Fitting an antibody to a DUF3888 domain-containing protein

The chemical problem at this site is a mixed surface: helices and strands with greasy, aromatic side chains lie beside loops offering charges, a histidine and backbone hydrogen-bonding groups. A binder has to cover the former without burying the latter unpartnered. The target is a DUF3888 domain-containing protein from Bacillales, and the binder is an antibody Fv, numbered sequentially along each chain. Nothing here has been assayed; all structures and effects on binding are model predictions.

Target: MNKTMLPAIILTFLLLSFGGTPKATADTEIIPQDQFPSLLEGAFLRSLGWTILDIMEAHGDTQLFENERIEKISQNNGQYDVTLRVIGFEGAHSPPYKLIRMTIRFPGNGGNANYSVISYSHRIISDKEFEELTKNAMK

Starting Fv: VH: QVQLQQSGAELMKPGASVKISCKATGYTFEDSYMEWVKQRPGHGLEWIGEIDPFFDIKNYNEKFKGKATFTADTSSNTAYMQLSSLTSEDSAVYYCARFPSPVGGNFDYWGQGTSVTVSS VL: DIKMTQSPSSMYASLGERVTITCKASQDISNSLSWFQQKPGKSPKTLIYRASKLQDGVPSRFSGSGSGQDYSLTISSLEYEDMGIYYCLQNLKFPLTFGSGTKLEIK

The predicted pose of the binder on its target:
Amino acid sequence: MNKTMLPAIILTFLLLSFGGTPKATADTEIIPQDQFPSLLEGAFLRSLGWTILDIMEAHGDTQLFENERIEKISQNNGQYDVTLRVIGFEGAHSPPYKLIRMTIRFPGNGGNANYSVISYSHRIISDKEFEELTKNAMK
Amino acid sequence: QVQLQQSGAELMKPGASVKISCKATGYTFEDSYMEWVKQRPGHGLEWIGEIDPFFDIKNYNEKFKGKATFTADTSSNTAYMQLSSLTSEDSAVYYCARFPSPVGGNFDYWGQGTSVTVSS
Amino acid sequence: DIKMTQSPSSMYASLGERVTITCKASQDISNSLSWFQQKPGKSPKTLIYRASKLQDGVPSRFSGSGSGQDYSLTISSLEYEDMGIYYCLQNLKFPLTFGSGTKLEIK
């Protein structure tokens, strides 16, 4: 290797880095909802089962849930914000159905090494919306 | 093909315990609730309770608390119900049944039943 | 507990007749009701769920109707294979509760 070429290559690379900030081409990933979850999505969702229940309970939702899907993943400064949704049942495996959406940050803010809850929302949904949301969800 | 295969008939003495198995095939065991139902001759059907095999969360009919205990073994896709302190009132046919998910239906597949007879 | 009162407890009907079996809940159960058939020596089989939805593989002569506290199972034209015991079940609230059953016989 030529010693003079190595410094020039490094300098050129540094100049390209300053002149053209590399785009984080996967800063945000929108997960298609018209396909069944990939094995990776499924495995990750399963690993969150108790985390989801704990977050729901902390927000006053003590019902059971099914049909989880990841909707979006965003990366920011080494943290990942995962937006997921589940369907809650207020009855004994019966309507009313509730759409519960949350964004969870991994790893968490500050001293929390596990996760942080960034957003949480819920609403009652119709039977028609339930059918659409459960077509391609976790079984 | 979804199938629920229950353990065989049991002849038991009063005061004993019995454990009934329900082996699931043809679906992802953790994705559905397993329901347990009692049927005595002339008494129709009674819901004993259920288990969510994924979370290991159990819902018991209050009438059967202390009588029935549910477990699930996800490595063998088998749900279990133990009946303790058996009396003649426990002589019945016991069914397991699947509550499907994500479909918001009801018991869609039933086991063949397990007859438990408690001698006097 | 929600009580399910099922009527009649037994009945005879002729082939081809329209048969109606009723189930009354002790409170509004918001269509959270299923119908089951049990033939002699067999496990129960789901016919109807959510009051009116036909389970896959169930003949279209079976239908469910009702709302609030009052629900019905109808067989539009009775066939010999329909003999058995019919049960309703509510799943609005735990504990899940069955009706006492209706025995249907062909005369």

Each step is compared with the working design, the best so far, which is initially this Fv.

Step one combines heavy-chain F99Y with light-chain N91D. The phenylalanine rests against target H93, and the asparagine hydrogen-bonds to target A92 and S94. Introducing the pair decreases predicted affinity. The variant cannot be placed reliably, so there are no new contacts to read, though an added hydroxyl or charge may be hard to accommodate beside this loop.

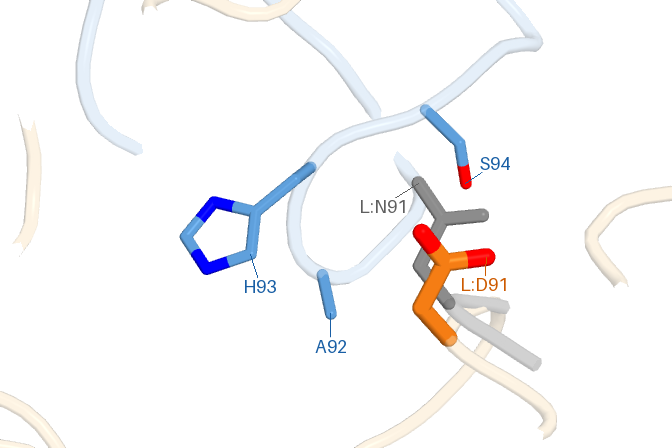
Light-chain N91D by target A92, H93 and S94, with the old side chain gray, the new one orange and target residues blue. Only one of the repeated predictions is pictured each time, with dashes for its possible hydrogen bonds; a bond that most other predictions lack is treated as absent in the text.

Step two makes heavy-chain E35T and light-chain R50G, where the old residues only graze the target, the glutamate at H93 and the arginine at Y97 and D127. Applied to this binder, they are predicted to be detrimental. Again no dependable pose emerges, and such faint contacts do not explain the loss.

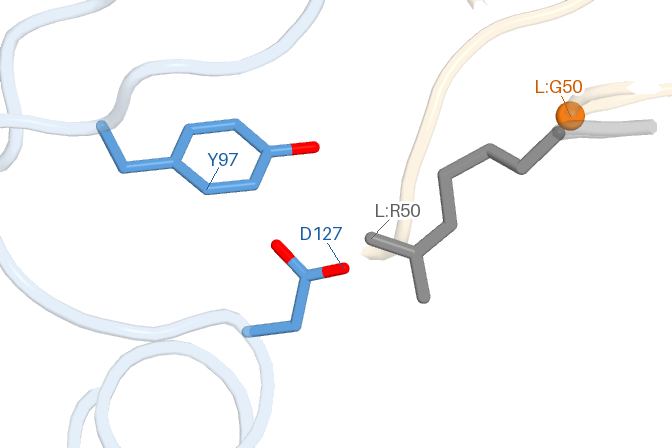
Light-chain R50G with target Y97 and D127.

Step three is heavy-chain F54Y and G104V. The phenylalanine lies on target R46 and G49, while the glycine has no lasting contact. Put simply, the binder is expected to stick about as before. The tyrosine keeps those contacts and hydrogen-bonds to the target R46 backbone, and the valine stays clear. The new bond may merely replace one to water. Neither replacement is kept.

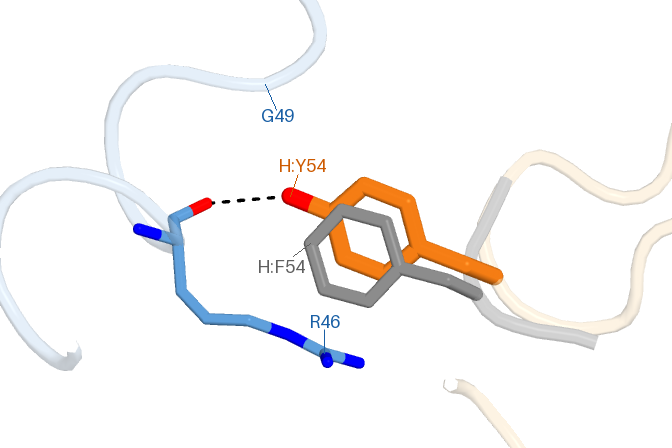
Heavy-chain F54Y with target R46 and G49.

Step four pairs heavy-chain P102I with light-chain L92Y. The proline touches target N67, and the leucine shares a backbone hydrogen bond with target A92. Introducing them greatly increases predicted affinity, and both enter the working design. The isoleucine nestles among target E66, I87, F89, H93, Y97 and F130, and its backbone hydrogen-bonds to E66. The tyrosine keeps the old bond and adds one from its backbone to target S94. Filling a largely hydrophobic pocket is the likely reason, although this step cannot divide the credit.

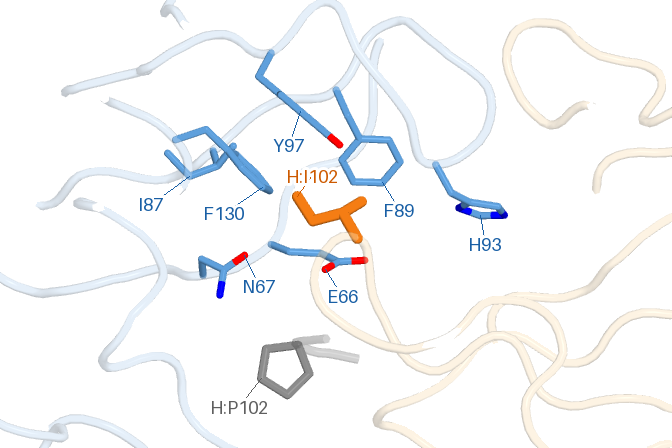
Heavy-chain P102I with target E66, N67, I87, F89, H93, Y97 and F130, the old binder laid onto the new pose.

Step five brings heavy-chain D52S and P53I. The aspartate brushes target L64, and the proline makes no stable contact. The pair is predicted to be beneficial, and both are carried forward. Contacts at these positions stay the same, so they offer no explanation; losing a charge near a leucine, or relaxing CDR-H2, might help.

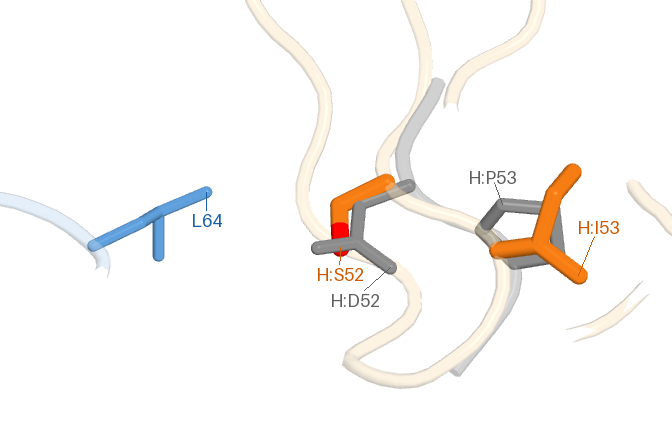
Heavy-chain D52S and P53I with target L64.

Step six is heavy-chain Y33H and E50N. The tyrosine contacts target L64 and H93 and by now hydrogen-bonds to target E66, while the glutamate lies against target H93 and hydrogen-bonds to it. The modelled binder sticks far less tightly, so both are dropped. The histidine retains only target H93, the asparagine keeps only its hydrogen bond, and heavy-chain V103 loses target F130. The shorter side chains probably enclose the target histidine less well.

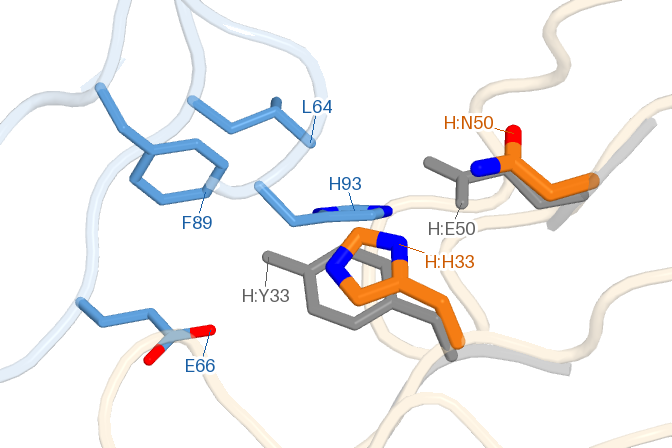
Heavy-chain Y33H and E50N with target L64, E66, F89 and H93.

Step seven makes light-chain R50Y and F94L. The arginine skims target Y97 and F130, and the phenylalanine covers target A92. Introducing these sharply decreases predicted affinity. The tyrosine meets target P95, the leucine meets target G91 and A92, and the pose shifts. Heavy-chain E30 takes over the salt bridge to target R46 from heavy-chain D31, and heavy-chain Y33 loses its bond to target E66. The fresh contacts apparently do not repay the displacement.

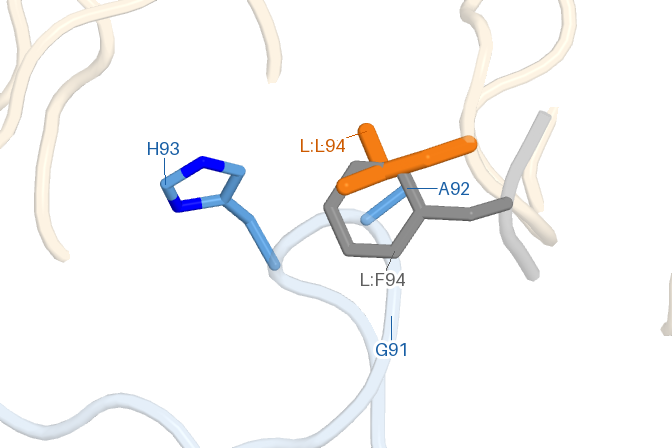
Light-chain F94L with target G91, A92 and H93.

Step eight combines heavy-chain S52G and I102S, altering a serine that brushes target L64 and the isoleucine in the pocket. They are predicted to be strongly detrimental. The glycine makes no lasting contact. The new serine still reaches target E66 and F89 and hydrogen-bonds to target N67, but loses I87, H93, Y97 and F130. A polar bond seems a poor trade for that hydrophobic burial.

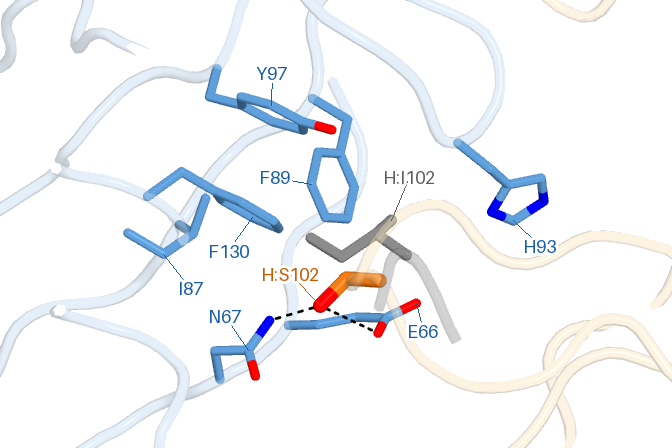
Heavy-chain I102S with target E66, N67, I87, F89, H93, Y97 and F130.

Step nine is heavy-chain F99R and I102T, replacing the ring against target H93 and the pocket isoleucine. Put simply, the binder is expected to stick much less tightly. The arginine still touches target H93, but the threonine holds only the backbone bond to target E66. Threonine branches as isoleucine does, yet is probably too short and polar, and the arginine's charge may add to the cost.

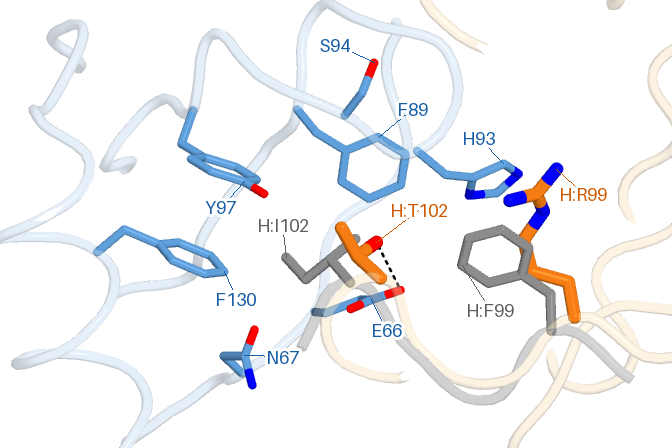
Heavy-chain I102T and F99R with target E66, N67, F89, H93, S94, Y97 and F130.

Step ten makes heavy-chain I57F and V103Y. The isoleucine leans on target W50, and the valine on target F130 and T134. Introducing the two rings greatly lowers predicted affinity. The phenylalanine leaves target W50 for L64, while the tyrosine adds target N67 and A137 to the valine's contacts. Touching more evidently need not mean fitting better; the lost tryptophan contact or crowding could be responsible.

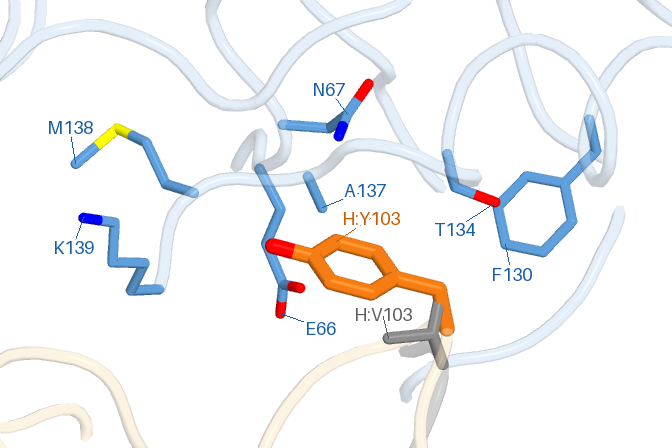
Heavy-chain V103Y with target E66, N67, F130, T134, A137, M138 and K139.

Step eleven pairs heavy-chain I102V, in the pocket, with light-chain F94Y, over target A92. Applied to this binder, they are predicted to be detrimental. The tyrosine keeps the phenylalanine's contact, but the valine only grazes target E66 and N67. Being just one carbon shorter than isoleucine, it suggests that the pocket needs reach as well as greasiness.

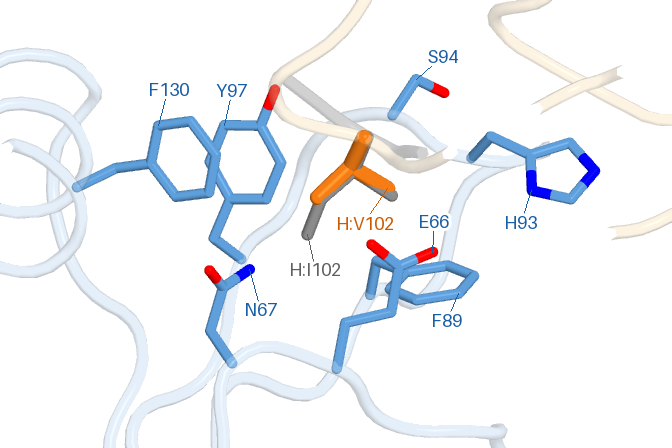
Heavy-chain I102V with target E66, N67, F89, H93, S94, Y97 and F130.

Step twelve is heavy-chain E50P and S101T. The glutamate hydrogen-bonds to target H93, and the serine now only just reaches target E66. The binder is expected to stick far less tightly, and its placement becomes uncertain. Proline cannot supply that hydrogen bond and may distort the binder's strand.

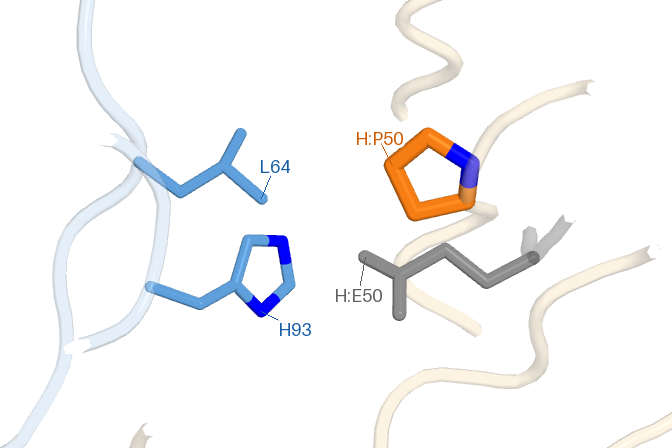
Heavy-chain E50P with target L64 and H93.

Step thirteen combines heavy-chain F99H, against target H93, with light-chain R50L, where the arginine skims target Y97 and F130. Introducing them decreases predicted affinity by a wide margin. The histidine stays on target H93, the leucine has no stable contact, and light-chain Y92 loses its bond to target S94. A more polar ring or the missing positive charge could be the cause.

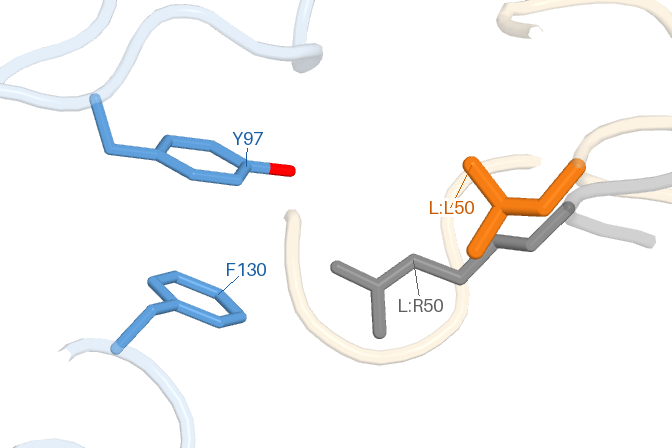
Light-chain R50L with target Y97 and F130.

Step fourteen makes heavy-chain F99G and I102K, again replacing the ring against target H93 and the pocket isoleucine. These are predicted to be very detrimental, and no trustworthy pose results. Plausibly glycine leaves a gap while lysine brings a charge to a mostly nonpolar pocket. The working design is still that of step five.

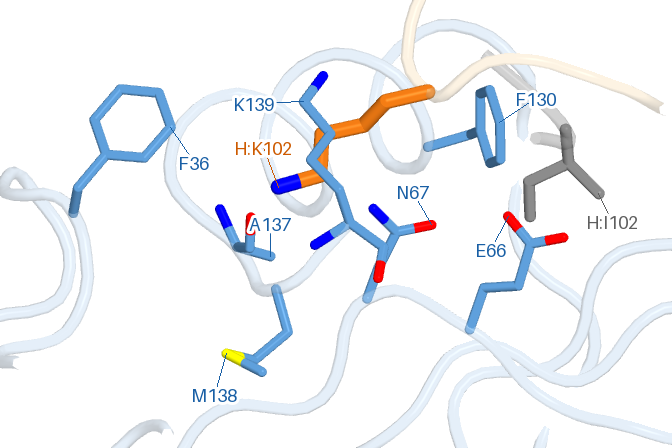
Heavy-chain I102K with target F36, E66, N67, F130, A137, M138 and K139, the variant laid onto the earlier design's pose.

Step fifteen is heavy-chain N106G and light-chain Y92G. The asparagine has no lasting target contact, and the tyrosine bonds to target A92 and S94 through its backbone. Put simply, the binder is expected to stick more tightly, and both are kept. Light-chain G92 preserves both bonds, so the ring appears dispensable. Light-chain S30 gains target P95, while heavy-chain Y33 loses target L64. Less bulk may let the loops settle, though either glycine could be responsible.

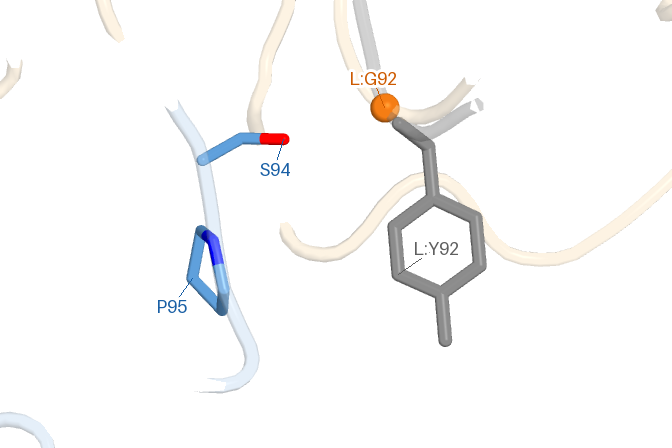
Light-chain Y92G with target S94 and P95.

Step sixteen pairs heavy-chain D31P with light-chain F94W. The aspartate forms a salt bridge with target R46, and the phenylalanine covers target A92. Introducing them decreases predicted affinity, so neither is kept. The proline touches target R46 without pairing its charge. The tryptophan extends to target H93, but light-chain G92 loses its bond to target A92. Those polar losses probably outweigh the extra surface.

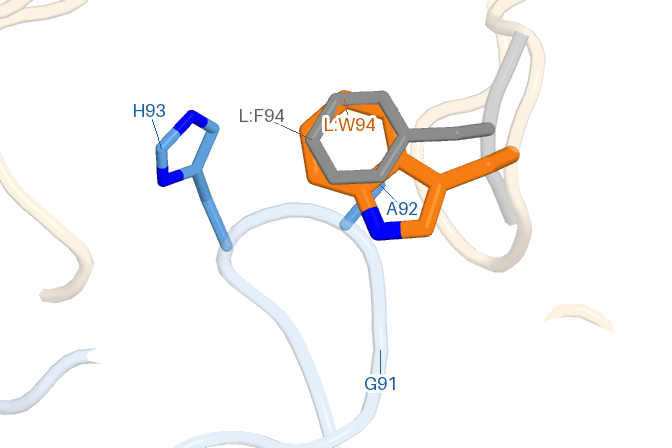
Light-chain F94W with target G91, A92 and H93.

The best design overall comes from step fifteen and carries heavy-chain D52S, P53I, P102I and N106G with light-chain L92G. It is predicted to bind far better than the start, through a confidently modelled interface.

Final Fv: VH: QVQLQQSGAELMKPGASVKISCKATGYTFEDSYMEWVKQRPGHGLEWIGEISIFFDIKNYNEKFKGKATFTADTSSNTAYMQLSSLTSEDSAVYYCARFPSIVGGGFDYWGQGTSVTVSS VL: DIKMTQSPSSMYASLGERVTITCKASQDISNSLSWFQQKPGKSPKTLIYRASKLQDGVPSRFSGSGSGQDYSLTISSLEYEDMGIYYCLQNGKFPLTFGSGTKLEIK

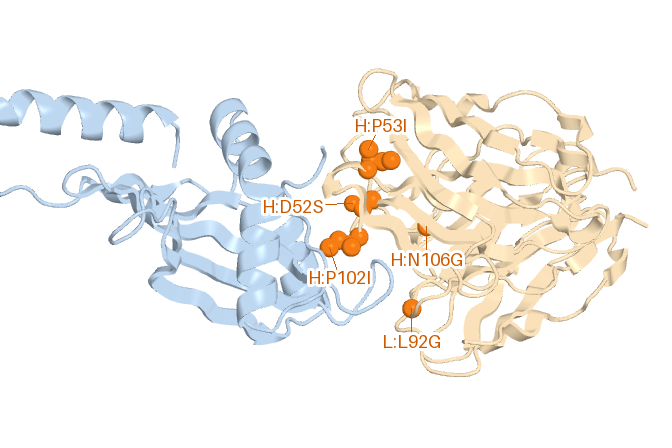
The whole final complex, with the target pale blue, the binder pale orange and side chains that differ from the start as orange spheres.

So what does this target want? Since replacements come in pairs, single-position lessons are inferences. The predictions most clearly favor isoleucine at heavy-chain 102, a nonpolar side chain long enough to reach target I87, F89, Y97 and F130, with its backbone bonded to target E66. Designs with proline, valine, serine, threonine or lysine there all fare worse.

Around target H93, they favor keeping heavy-chain Y33 and E50 for hydrogen bonding and heavy-chain F99 as a plain nonpolar ring. Along target A92 and S94, they favor neutral light-chain N91, backbone bonds from light-chain 92, where glycine suffices, and light-chain F94 as a cover. The target helices take aromatic rings at heavy-chain 54 and 55 and aliphatic side chains at heavy-chain 57 and 103. Heavy-chain D31 pairs with target R46, and in the final design light-chain R50 pairs with target E131. The predictions argue against removing those charges, putting polar groups in the hydrophobic positions, or adding bulk that gains contacts at the expense of existing ones.